# Editing a minibinder against a Nitratireductor DUF3168 protein

The target is a DUF3168 domain-containing protein from Nitratireductor sp., possibly just one domain of it. Its site consists of a loop bearing an exposed tryptophan, threonines and a glutamate, plus neighboring strands with further charged residues.

Target sequence: MTAAIVLQKALHETLSSDLPLLGLLGAGKVFDEALPDTRPPYVVFAPVTSSDWSTATEAGEEHGIRIEAWSSRKGRLEVANIASVLRDAVLAIAEIEPPHHLVNLVHTTTTIARDDQSGYYRAIVQFRAVTEPR

Starting 75-residue minibinder: GKRYILNIVSIKYRDKNNEIIERLASDISIEVEEGEEVEIPIPRKGASKIVIRYELLDPETKEQVAPFAEEIELN

Here is the predicted structure of the unmutated complex.
Amino acid sequence: MTAAIVLQKALHETLSSDLPLLGLLGAGKVFDEALPDTRPPYVVFAPVTSSDWSTATEAGEEHGIRIEAWSSRKGRLEVANIASVLRDAVLAIAEIEPPHHLVNLVHTTTTIARDDQSGYYRAIVQFRAVTEPR
Amino acid sequence: GKRYILNIVSIKYRDKNNEIIERLASDISIEVEEGEEVEIPIPRKGASKIVIRYELLDPETKEQVAPFAEEIELN
């Protein structure tokens, strides 16, 4: 499996089993792809993007991670809470499946906006990861 | 001179056979000026070679100034 696929597995397993997040979402609300009629609250992944990040002597990859949280509550409080909890859960990931090594995982941005089409609030939570071979 | 953020991503310790003794994740971020001398204490840990993977970021946008990683080797 590629580093990107191993990283996606770690992200999904982590968020699907995080007790604080389950308390906010309920069971079965972490998706790889949201269907049009999915009811908030929920969390959905974009596919991990990857590019070569090797140096002269050290092989490596850089990964972009984008995770969305959605809320149907009036106001931004629920989606902000979900975003905060998922951010903490992702940042706690220390390891990914061999032969890949997680070198670095950082949060880059969170943006919250109301989606005019649905009236729901959406948080976009983005991270950057660096991986290399073990 | 121009200012950057020096972001150290990892520190790897290798023996004389180029085998990894230890690797450490790093979140060291230091604002530096072009041409500035900066001291970062890095223990030797019995290594023959220490490889530091880093990047330079724009201090205002926090974006990479180049799309690739850089390294420093200490022998």

All structures, and all judgments of whether an edit strengthens, weakens or preserves binding, are computed rather than measured. Each round edits the baseline, the best binder so far, and is compared with it.

## Round 1: R53H

Binder R53, on strand 4, hydrogen-bonds to the backbone of target W53, E58 and A59, rests against W53 and forms a salt bridge with E132. The predicted effect of histidine here is negative. H53 touches target W53 and E58 but loses the polar contacts, probably because it is shorter and mostly uncharged.

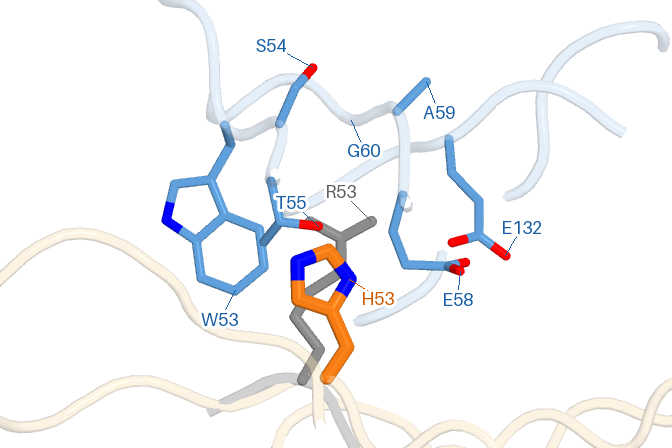
R53H near target W53, E58, A59 and E132, with the old side chain gray, the new one orange and target residues blue. The close-ups each come from a single predicted structure, whose polar contacts are dashed; the text goes by what most predictions agree on, which may be fewer bonds.

## Round 2: R53E

Glutamate replaces the same arginine, reversing the charge beside target E58 and E132. This is predicted to be very harmful, and the binder has no reliable placement. Repulsion from those acids is a likely cause.

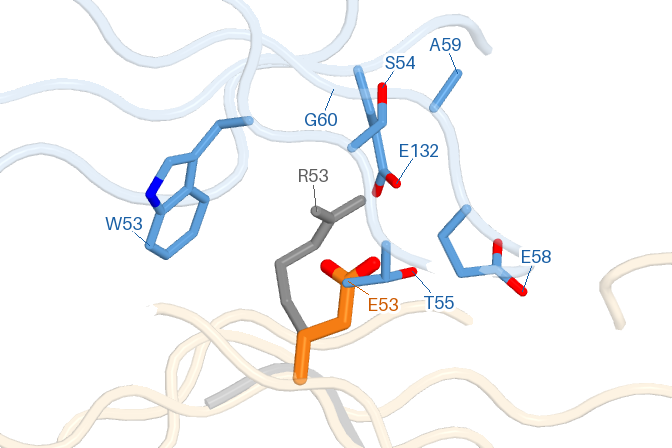
R53E laid onto the baseline pose, near target W53, E58 and E132.

## Round 3: R53K

Lysine now takes over from the arginine linking the target loop to E132. The edit is predicted to be harmless, though no gain, so R53 stays. K53 keeps the salt bridge and the hydrogen bonds to the backbone of target W53 and E58. Together, these variants suggest that the position needs a long, positive side chain.

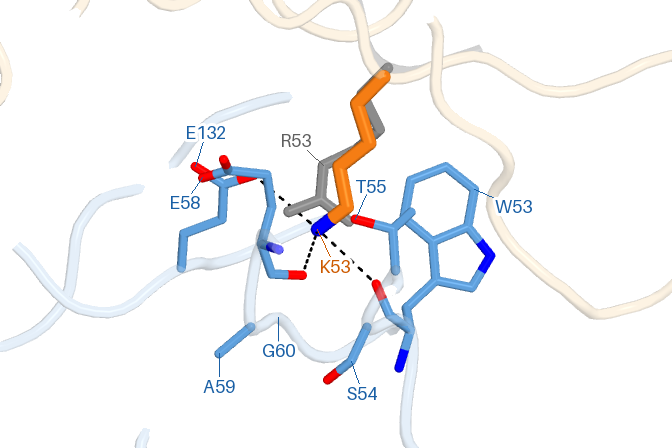
R53K among target W53, T55, E58 and E132.

## Round 4: F68H

Binder F68, on strand 5, only grazes target W53. With histidine, predicted binding is about the same, and the baseline stands. H68 is equally peripheral, so there seems to be little contact to lose.

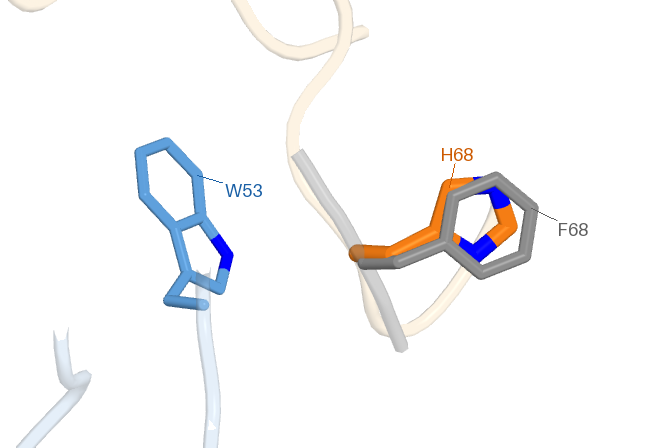
F68H beside target W53.

## Round 5: F68Y

Tyrosine adds a hydroxyl to that same ring at the edge of target W53. The predicted effect is neutral, and F68 is retained. Y68 merely brushes target T55, again suggesting that this side chain contributes little.

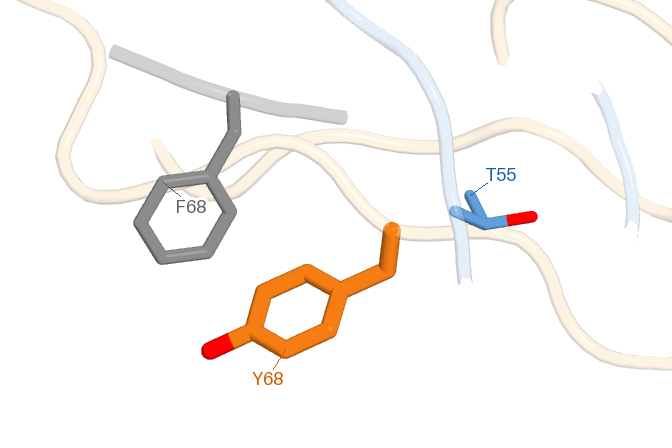
F68Y near target T55, with the old binder laid onto the new pose.

## Round 6: N18G

Binder N18 lies in a loop and has no lasting contact with the target. The glycine variant is expected to be a much stronger binder and becomes the baseline.

G18 makes no steady contact either. Elsewhere, binder K12 settles against target E132, R14 lies against target E58, and K49 hydrogen-bonds to target T57, while binder R53 loses its bond to the E58 backbone. Glycine allows backbone angles that other residues disfavor, so it may ease the loop and reposition nearby strands, but the contacts do not establish this.

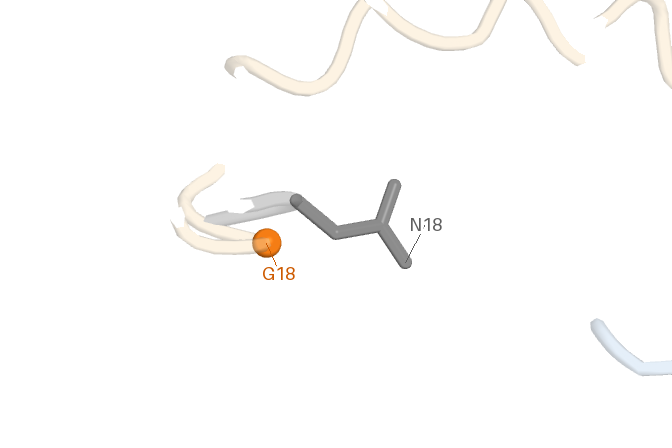
N18G, with no target residue close enough to be drawn.

## Round 7: V51I

Binder V51, on strand 4, sits against target E58. Isoleucine is predicted to be harmless but no better, and is not kept. I51 makes the same contact, so its extra carbon apparently adds little.

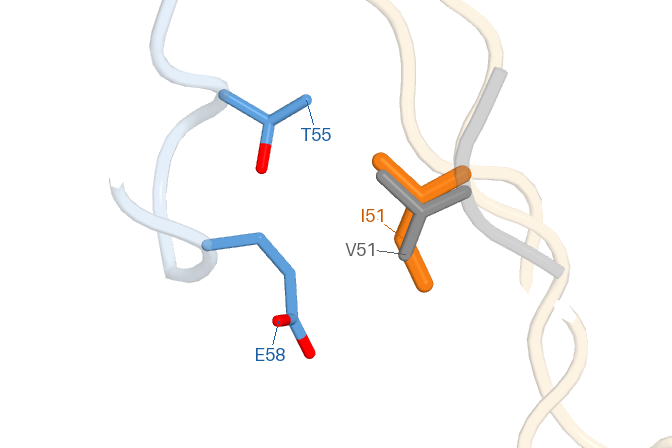
V51I near target T55 and E58.

## Round 8: R14Y

On strand 1, binder R14 lies along target E58 and forms a salt bridge with it. Substituting tyrosine has a strongly negative predicted effect. No dependable binding arrangement emerges, plausibly because a rigid, neutral ring cannot replace the charge pairing.

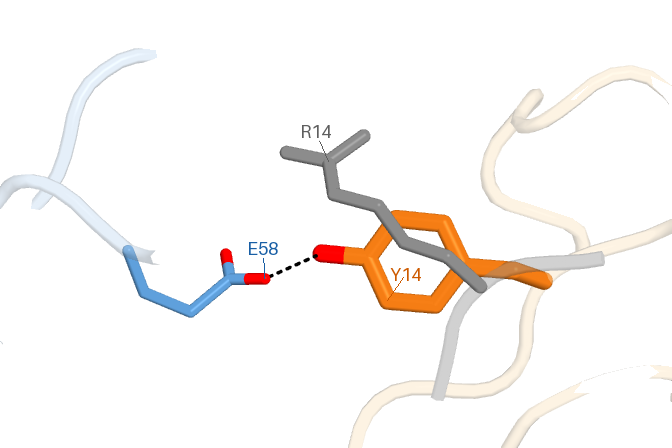
R14Y beside target E58.

## Round 9: V9A

Binder V9, also on strand 1, nestles against target W53 and N104. The alanine variant is expected to be a weaker binder. A9 still touches W53 and uses its backbone to hydrogen-bond to N104, while binder R23 and A25 pick up contacts. These gains apparently do not make up for the smaller side chain.

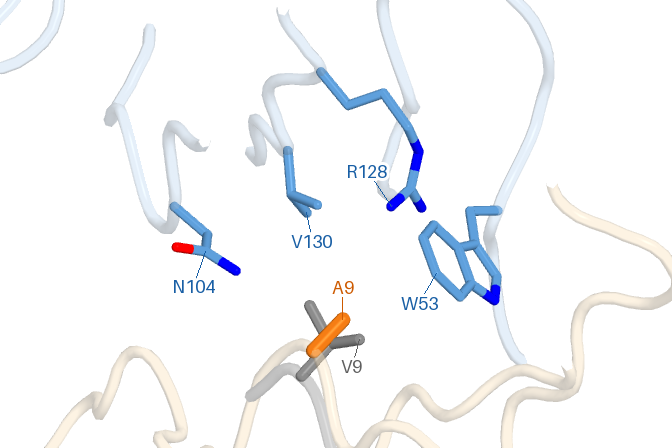
V9A near target W53, N104, R128 and V130.

## Round 10: Q64R

From a loop, binder Q64 hydrogen-bonds to target E62. Arginine here is predicted to be harmful. R64 forms a salt bridge with E62 but also brings its positive charge close to target R128, which may cost more than the bridge returns.

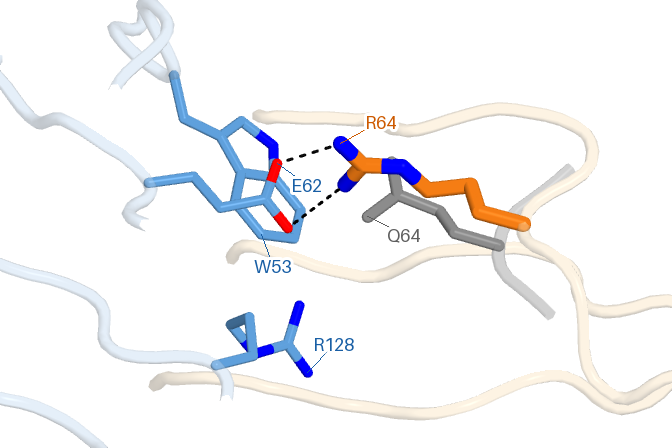
Q64R near target W53, E62 and R128.

## Round 11: E55Q

Binder E55, on strand 4, touches target W53 and forms a salt bridge with R128, while sitting near the like-charged E62. For neutral glutamine, the predicted effect is negative. Q55 keeps only the W53 contact, suggesting that attraction to R128 outweighs repulsion from E62.

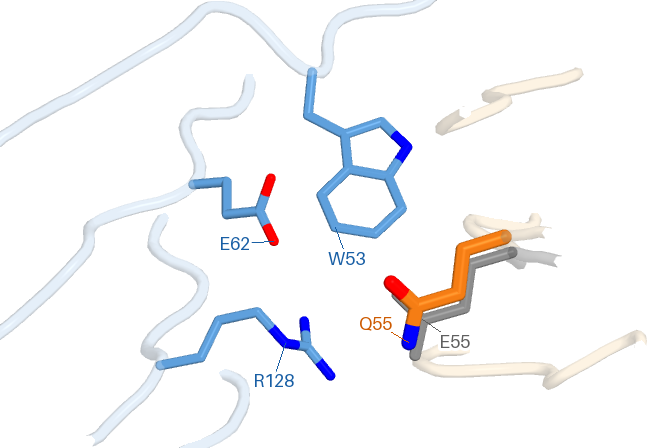
E55Q among target W53, E62 and R128.

## Round 12: Y54F

Binder Y54, on strand 4, makes only glancing contact with target W53. Without its hydroxyl, the design is expected to be a much weaker binder.

F54 has no steady target contact. Binder Q64 gains a hydrogen bond to target W53, but binder V9, R14 and K49 lose contacts with target W53, E58 and T57, respectively. Such scattered losses hint that the hydroxyl supports the binder's own shape, since its direct contact explains little.

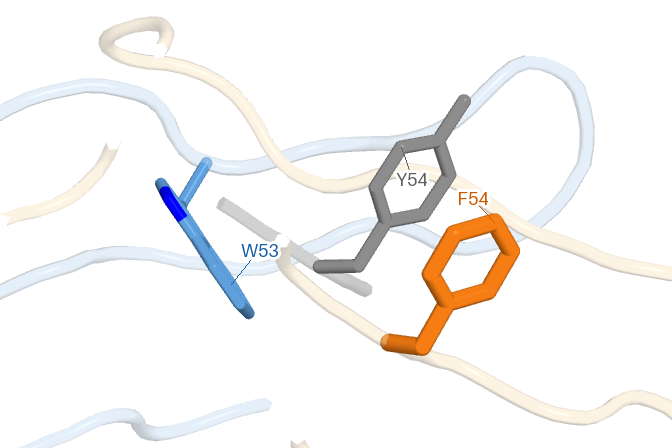
Y54F beside target W53.

## Round 13: E71D

Binder E71, on strand 5, lies against target T55 and T57 and hydrogen-bonds to both. Shortening it to aspartate is predicted to be helpful, and the edit joins N18G in the baseline. D71 preserves these contacts and adds a hydrogen bond to the T57 backbone. The shorter acid probably fits this turn of the target loop more closely.

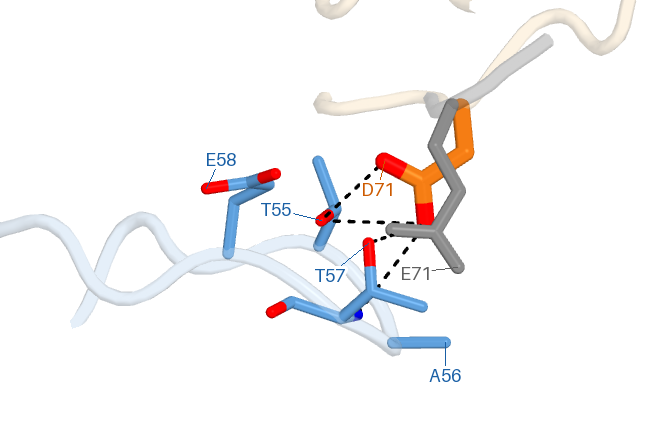
E71D beside target T55, A56, T57 and E58.

## Round 14: P67K

Binder P67, on strand 5, rests on target W53. Lysine has a positive predicted effect and is carried forward. K67 retains the W53 contact, hydrogen-bonds to target S51 and the D52 backbone, and forms a salt bridge with E62. Its carbon chain seems to cover the tryptophan while its charged tip reaches partners that proline cannot.

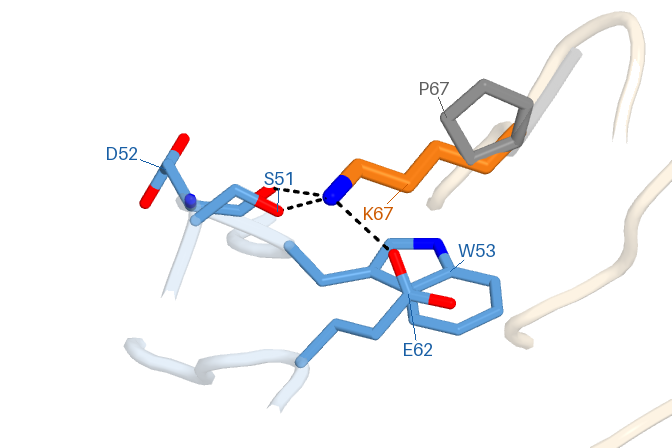
P67K among target S51, D52, W53 and E62.

## Round 15: K12Y

Binder K12, on strand 1, forms salt bridges with target E58 and E132 and lies against the latter. Tyrosine is predicted to be harmful. Y12 touches both acids and hydrogen-bonds to E58, and other binder residues gain or lose contacts, but its salt bridges are gone. Charge appears to matter more than bulk here.

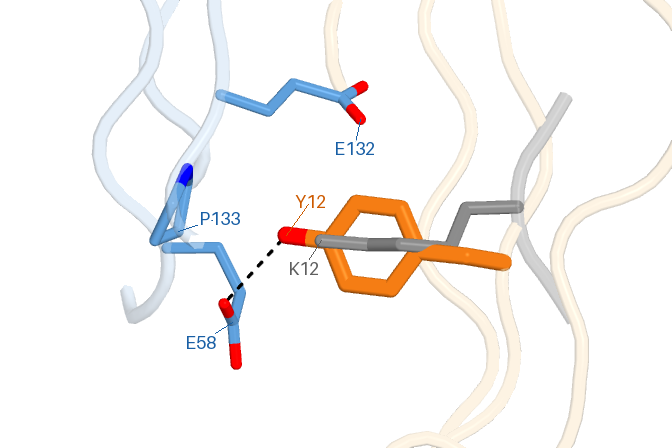
K12Y near target E58, E132 and P133.

## Round 16: K67H

Histidine replaces binder K67, which contacts target S51, D52, W53 and E62. The result is expected to be a weaker binder. H67 stays on W53 but offers E62 only a hydrogen bond and loses the links to S51 and D52. Binder A69 also leaves target W53. Like proline, histidine probably lacks the necessary reach and charge.

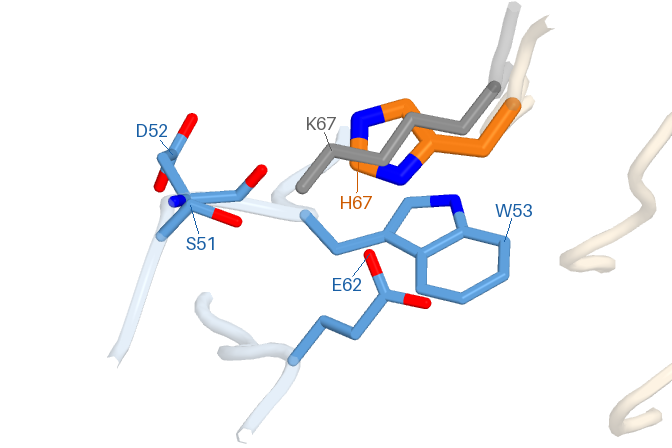
K67H among target S51, D52, W53 and E62.

## Round 17: V9N

In the current baseline, binder V9 touches target W53, N104 and R128. Asparagine leaves predicted binding essentially unchanged, so valine remains. N9 touches W53 and N104, and its backbone hydrogen-bonds to N104. Set beside the alanine result, this suggests that size matters more than hydrophobicity here.

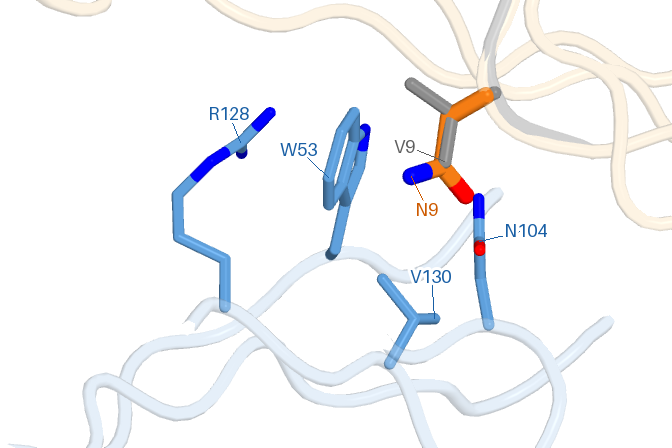
V9N near target W53, N104, R128 and V130.

## The resulting design

The best design combines N18G, E71D and P67K. It is expected to be a much stronger binder than the start, and its interface is modelled with confidence.

Final sequence: GKRYILNIVSIKYRDKNGEIIERLASDISIEVEEGEEVEIPIPRKGASKIVIRYELLDPETKEQVAKFAEDIELN

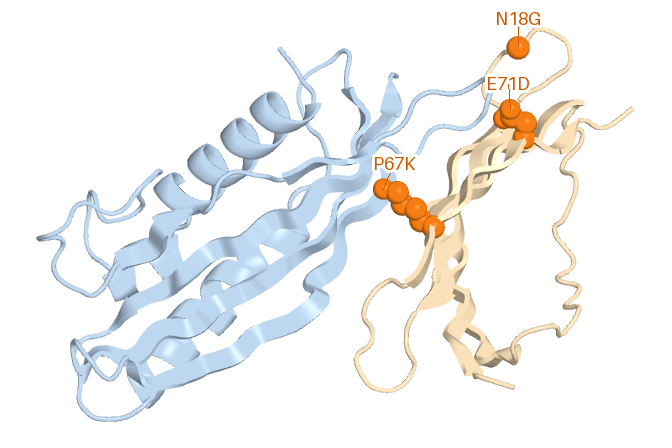
The whole final complex, with the target pale blue, the binder pale orange and side chains that differ from the start shown as orange spheres.

## What this target wants

The predictions favor positive charge facing target E58 and E132, supplied by binder K12, R14 and R53, with R23 and K49 also forming salt bridges. Position 53 accepts arginine or lysine, whose long side chains also reach the target loop's backbone. Tyrosine at 12 or 14, and histidine or especially glutamate at 53, are best avoided.

Around target W53, the preference is for side chains that cover the ring and meet its neighbors: valine or asparagine rather than alanine at binder position 9, glutamate at 55 to pair with target R128, and lysine at 67 to reach target S51, D52 and E62. At binder position 64, near both E62 and R128, neutral glutamine is favored over arginine. Target T55 and T57 are best met by a short acid, binder D71.

Binder positions 51 and 68 tolerate the similar side chains tried. Little direct contact does not make a position free to change, however: the predictions strongly favor glycine at 18 and keeping the tyrosine hydroxyl at 54, possibly because both help the binder present its contacting strands.